Researcher: The target is a diguanylate cyclase from Pseudomonadota: MLMIDVDHFKTINDEDGHEAGDRALRGLAQTLGQTVRATDLAGRWGGEEFLVICPETGPGGALTLAETLRGRVEGADFGLPRRVTVSIGVASSHAGIALDALLRDADAALYRAKAAGRNRVATTRPSAEPAG

The starting nanobody, numbered sequentially, is: QVQLVETGGGLVQAGGSLRLSCVASGGTFSRFIMGWFRQAPGKERDFVAGIVVLLGLTYYQDSVKGRFTISRDNAKNTVYLQMNSLKPEDTAVYYCKANSIITKGNPEYYEVWGRGTLVTVSS

A model of the two together, with the target as the first chain:
């Protein structure tokens, strides 16, 4: 599970206007559609966050997906006067973990990504060994 | 086209309960992320609760956690908001929202709002 937030979204709306904010969200949605796998789903969650659910992706694959998404957003041209970046929290299920707990873990990881300076991926756990 | 119709609003005393319903027509119900928002007079719309319809995964604003429950009935294309232990601060127009999910190669990204249903909680 990935929890995604557009960095400085309030600033985009306040300084570049709500149309710019909407363009940033639509650009993120298009990037998600180009990046997720056929078995994944994404969508806007709550206020301005996006959720990605990847049921057939292990912890290493989820981290790779998150970093690919972050990099694609950073490199994309959204037609805006400022660069758009995202912060991403990644949480993976263990046996017996409820979906509620997974959502909380992803949100906590997102908070750490923001606190660490934004435009990055954070996890709730030490990295797993790469599957290769 | 997707349309959302909210029902179940009304006047209730503090400590009481109401159940709101949001019937979705058009589109594919299981492919929505749906939620409830509320707007008190002179304030912006605030998130209340959300559900990923396909998975039944729910999320709540802290101020309603433990008092409100969002749920779905796939057979009726309906999302519910069960509101218990209501407070005067819960007085607002409650709106249902649906977002299309984003999948690989799907260019469709949209959101739809219902017209709202008024909830008044008297002291």

How does it sit?

Modeller: These structures and effects come from predictions and may not reflect real binding. CDR1 and CDR2 gather around the target's Trp45, with CDR2 reaching Ile53, Leu99 and Leu103. CDR3 covers the target's Ala29, Leu32 and Phe50 and forms a salt bridge to Arg44.

Researcher: The first trial is I51A/L57F/Y59W, in CDR2. Ile51 grazes the target's Trp45, Leu57 touches its Leu99, and Tyr59 meets Trp45 and Leu103. Should this gain binding?

Modeller: No, it is predicted to lose binding, and no reliable pose emerges. The larger rings may crowd the interface, but the three changes can't be separated.

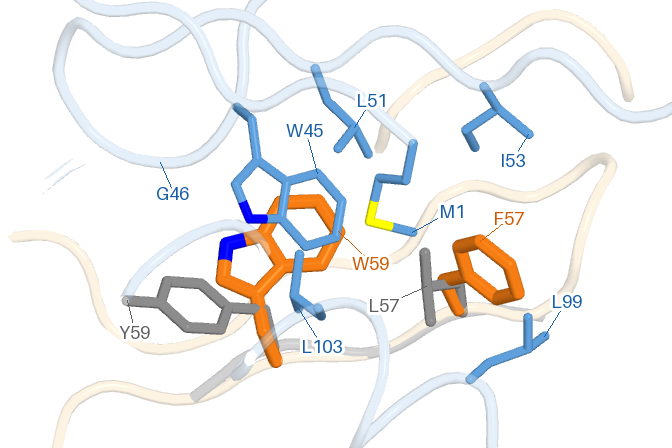
Y59W and L57F overlaid on the earlier pose near Trp45 and Leu99, with old side chains gray, new ones orange and target residues blue. Dashes in these pictures mark polar contacts in a single prediction; the text goes by what most predictions agree on, which may be fewer bonds.

Researcher: If Y59N replaced that tyrosine on the target's Trp45 and Leu103, would binding suffer?

Modeller: No, predicted binding improves, making this the best design so far. Asn59 keeps Trp45 and gives up Leu103, while binder Glu111 now packs against target Arg44. A small polar residue probably fits more easily here than a ring.

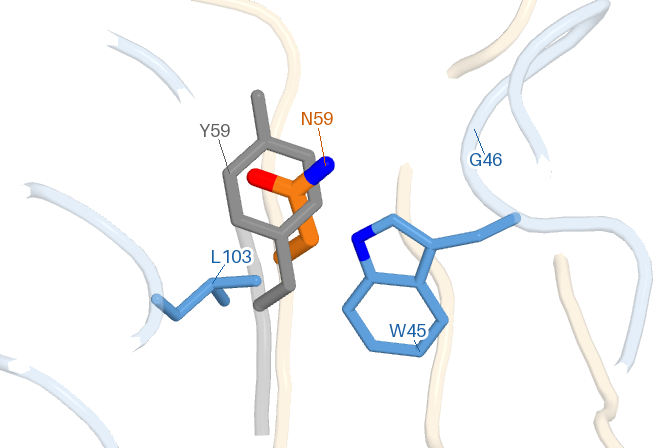
Y59N beside target Trp45, Gly46 and Leu103.

Researcher: With Asn59 kept, is L57G neutral? Leu57 rests on the target's Leu99.

Modeller: No, it's predicted to be detrimental. Glycine only skims the surface, and a new hydrogen bond from binder Thr58's backbone to target Asp100 apparently can't replace the hydrophobic contact.

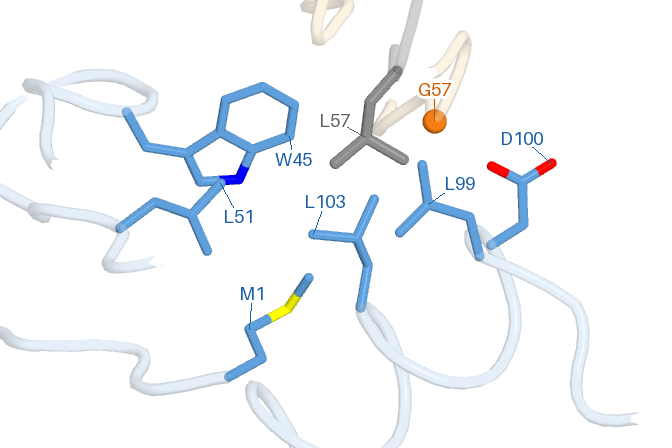
L57G near target Leu99, Asp100 and Leu103.

Researcher: Asn59 lies against the target's Trp45. Should N59F count as a gain?

Modeller: No, the predicted loss is large, with no dependable pose. That strengthens the inference that this spot disfavors aromatic bulk.

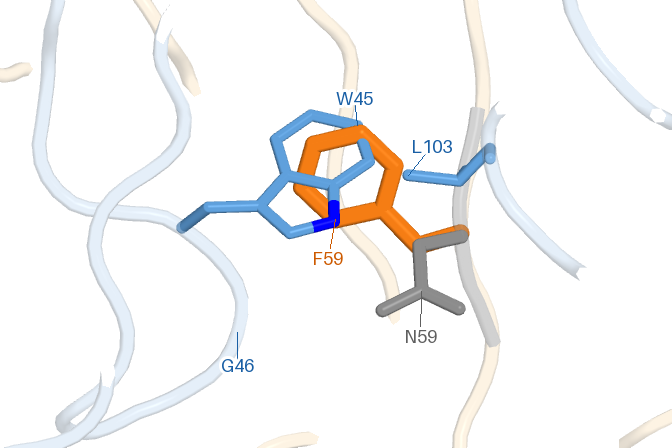
N59F overlaid on the earlier pose near target Trp45 and Leu103.

Researcher: In CDR3, Ile102 contacts the target's Ala29, Leu32, Ala42 and Phe50, with a backbone hydrogen bond to Ala42. Would I102T hurt?

Modeller: No, binding is expected to improve, and Thr102 is carried forward. It only brushes target Gly33, while neighboring Ile101 now meets Ala29, Leu32 and Ala42. Binder Arg31 gains a hydrogen bond to target Asp40's backbone, though Lys104 and Gly105 lose contacts. The benefit probably comes from the loop settling differently.

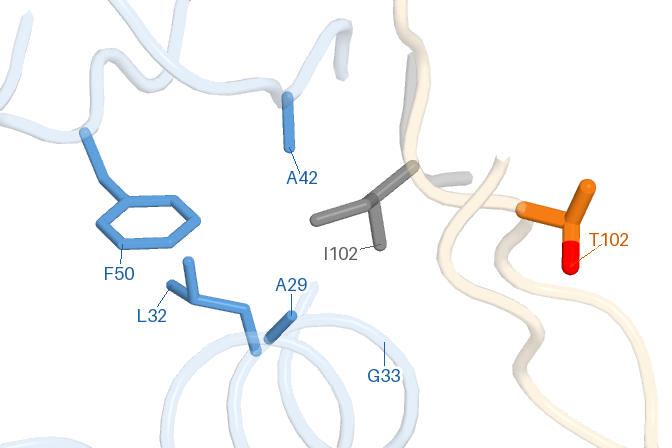
I102T near target Ala29, Leu32, Gly33 and Phe50.

Researcher: Is I33T neutral? This CDR1 isoleucine covers the target's Leu41, Gly43 and Trp45.

Modeller: No, predicted binding falls. Threonine retains only Gly43, and despite new contacts elsewhere, it seems too small and polar for this hydrophobic patch.

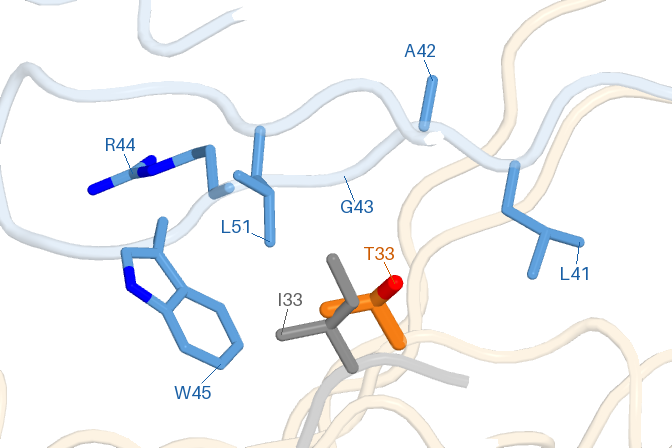
I33T beside target Leu41, Gly43 and Trp45.

Researcher: Next is T58Q/T102D/E111F. Thr58 grazes the target's Trp45 and Leu103, Thr102 grazes Gly33, and Glu111 forms the salt bridge with Arg44. Is this a gain?

Modeller: No, a large loss is predicted. Gln58 and Asp102 remain peripheral, Phe111 merely lies against Arg44, and binder Pro107 leaves target Gly33 and Gln34. Losing the charge pair may contribute, but no change is isolated.

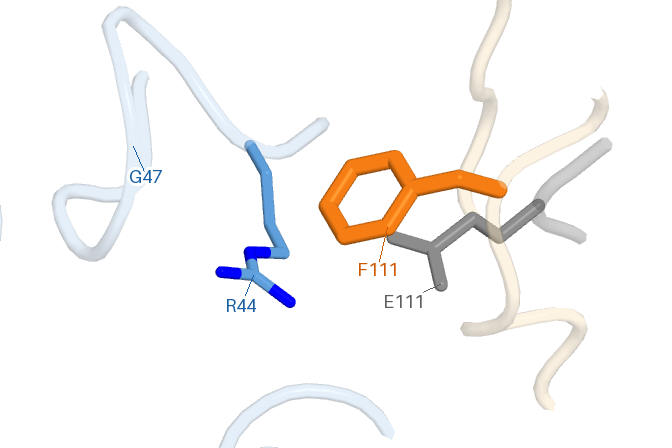
E111F near target Arg44 and Gly47.

Researcher: CDR3's Asn99 touches the target's Gly43 and Arg44 and hydrogen-bonds to Arg44's backbone. Would binding suffer with N99L?

Modeller: Yes, the prediction is weaker binding. Leucine meets target Ala42, Gly43 and Phe50, but its side chain cannot hydrogen-bond, and binder Ile101 loses its hold. The exposed backbone probably favors a polar partner.

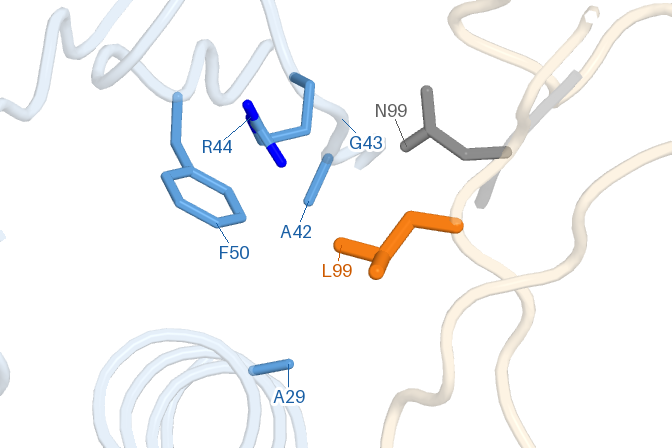
N99L near target Gly43, Arg44 and Phe50.

Researcher: Back to Ile33, on the target's Leu41, Gly43 and Trp45. Is I33M neutral?

Modeller: No, it's detrimental in the model. Methionine adds Ala42 and Leu51 but loses Trp45, as threonine did. Isoleucine's branched hydrophobic shape seems to matter.

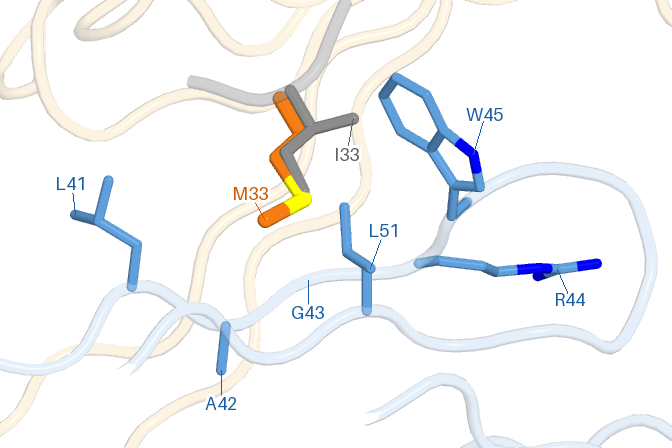
I33M among target Leu41, Trp45 and Leu51.

Researcher: Should V52I/N59Y/T103N gain binding? Val52 touches the target's Leu41, Trp45 and Ile53, Asn59 touches Trp45, and Thr103 touches Val36.

Modeller: No, it's expected to lose binding. Ile52 trades Ile53 for Leu51, Tyr59 stays on Trp45, and Asn103 hydrogen-bonds to the Gly33 and Val36 backbones. Restoring tyrosine reverses an earlier gain, though the other changes may contribute.

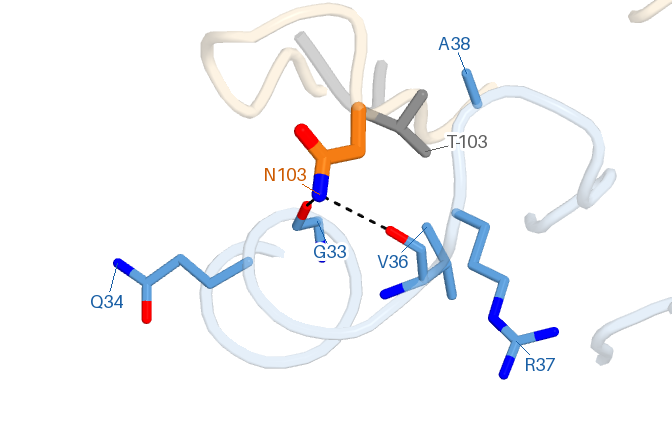
T103N near target Gly33 and Val36.

Researcher: CDR3's Tyr109 sits against the target's Ala29 and Arg44. Would Y109D weaken binding?

Modeller: No, predicted binding holds about steady, and the best design so far keeps tyrosine. Aspartate makes no lasting contact, but binder Tyr110 moves onto target Ala29 and Phe50, which may compensate.

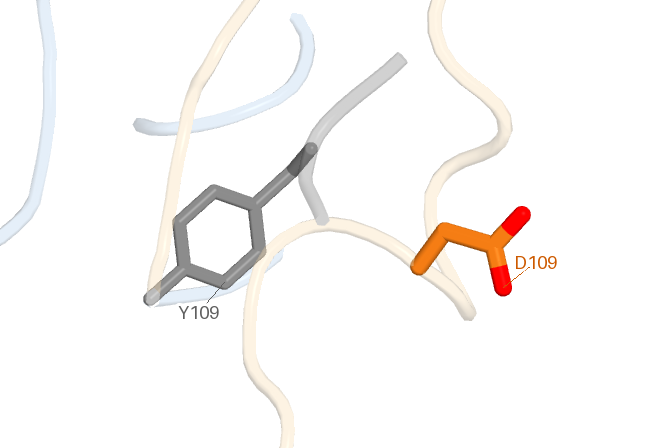
Y109D with the old binder overlaid on the new pose and no target residue close enough to draw.

Researcher: In CDR1, Arg31 hydrogen-bonds to the backbone of target Asp40. Is R31Y neutral?

Modeller: No, it's predicted to be strongly detrimental. Tyrosine loses that bond and only skims target Leu41, probably because it can't place a donor against this loop.

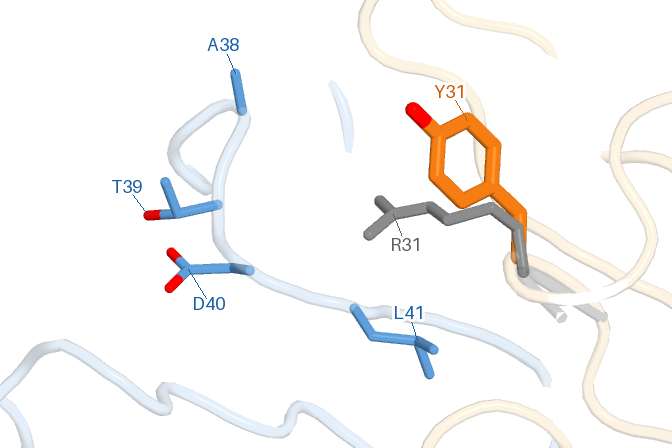
R31Y beside target Asp40 and Leu41.

Researcher: Should V52I alone be a gain? The valine touches the target's Leu41, Trp45 and Ile53.

Modeller: No, modelled binding drops sharply. Isoleucine keeps Trp45 and reaches Leu51 but loses Leu41 and Ile53, suggesting that one extra carbon upsets a snug fit. The contacts don't explain why the earlier combination suffered less.

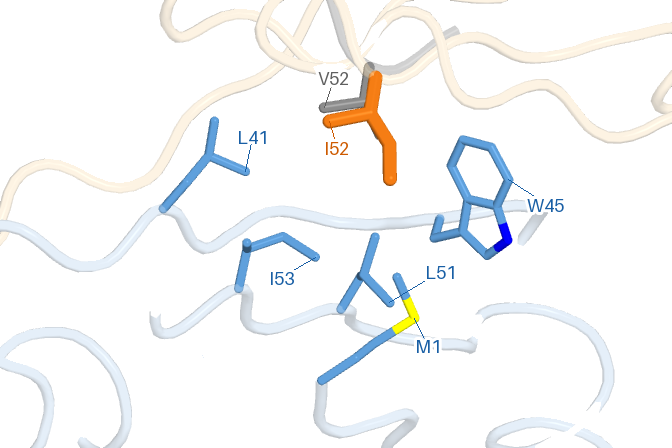
V52I among target Leu41, Trp45, Leu51 and Ile53.

Researcher: Consider S30P/R31H/N99D. Ser30 grazes the target's Leu41, Arg31 bonds to Asp40's backbone, and Asn99 touches Gly43 and Arg44, bonding to the latter's backbone. Would binding suffer?

Modeller: No, a large improvement is predicted, giving a new best design so far. Pro30 makes no consistent contact. His31 hydrogen-bonds to the Ala38 and Asp40 backbones and rests on Leu41. Asp99 keeps the Arg44 backbone bond, and its charge may suit that arginine. Binder framework residues Phe37 and Glu44 gain target Arg44 and His18 respectively, while Ile101 loses contacts. The credit belongs to the set.

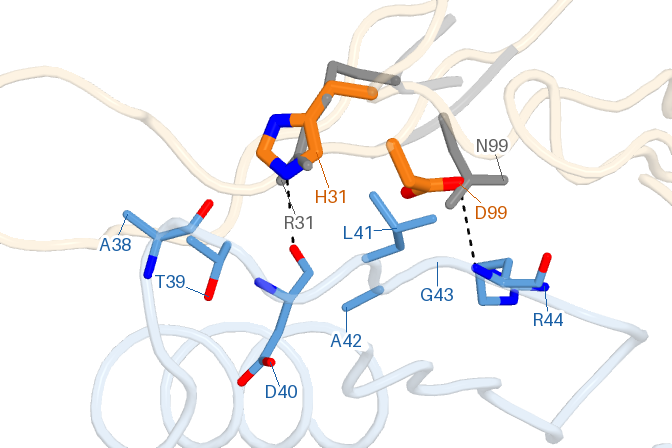
R31H and N99D along the target stretch from Ala38 to Arg44.

Researcher: On that design, is H31R/N59Y/E108T neutral? His31 holds the target's Ala38, Asp40 and Leu41, Asn59 touches Trp45 and now bonds to its backbone, and Glu108 grazes Gly33.

Modeller: No, predicted binding is far weaker. Arg31 loses the Asp40 bond, Tyr59 loses the Trp45 bond, Thr108 has no stable contact, and several framework contacts disappear. The missing hydrogen bonds are plausible causes, though neither is isolated.

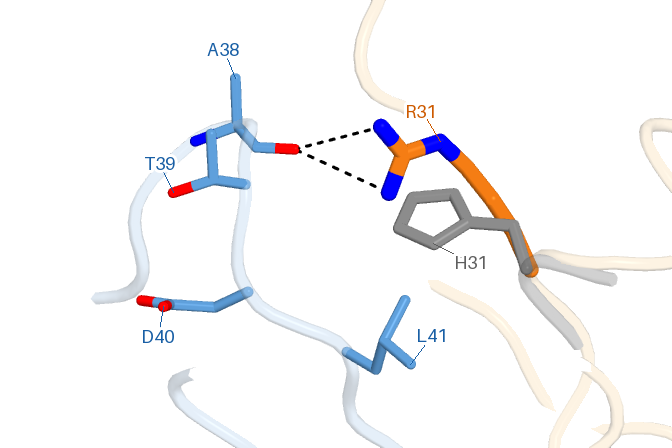
H31R beside target Ala38, Asp40 and Leu41.

Researcher: Which design is best overall?

Modeller: The one carrying S30P/R31H/Y59N/N99D/I102T, which has a confidently modelled interface and far better predicted binding than the start: QVQLVETGGGLVQAGGSLRLSCVASGGTFPHFIMGWFRQAPGKERDFVAGIVVLLGLTNYQDSVKGRFTISRDNAKNTVYLQMNSLKPEDTAVYYCKADSITTKGNPEYYEVWGRGTLVTVSS

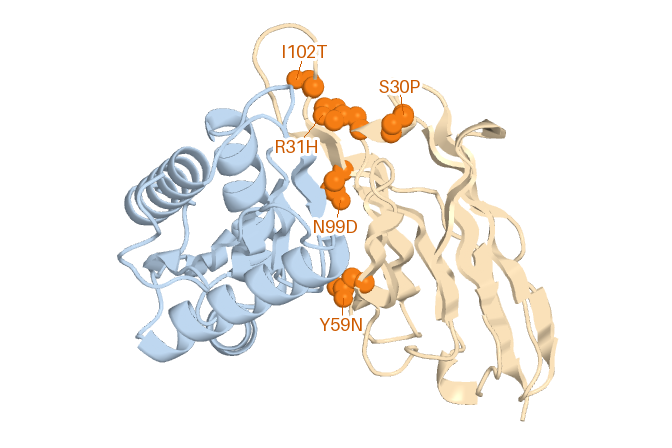
The final complex, with the target pale blue, the binder pale orange and side chains differing from the start as orange spheres.

Researcher: What does this target want from a binder?

Modeller: The predictions favor closely fitted hydrophobic side chains: binder Ile33 and Val52 on the target's strands around Leu41, Ile53 and the adjoining Trp45, and Leu57 on its helical Leu99. They also favor compact polar residues facing exposed backbone: His31 at target Ala38 and Asp40, Asn59 at Trp45, and Asp99 at Arg44, although His31 and Asp99 succeed only as part of a set. In CDR3, threonine is preferred to isoleucine at 102, while Tyr109, replaceable earlier, ends up covering target Ala29, Leu32 and Phe50.

The changes to avoid, by these predictions, are aromatics at binder position 59, tyrosine at 31, leucine at 99, glycine at 57, threonine or methionine at 33, and even the small step to isoleucine at 52.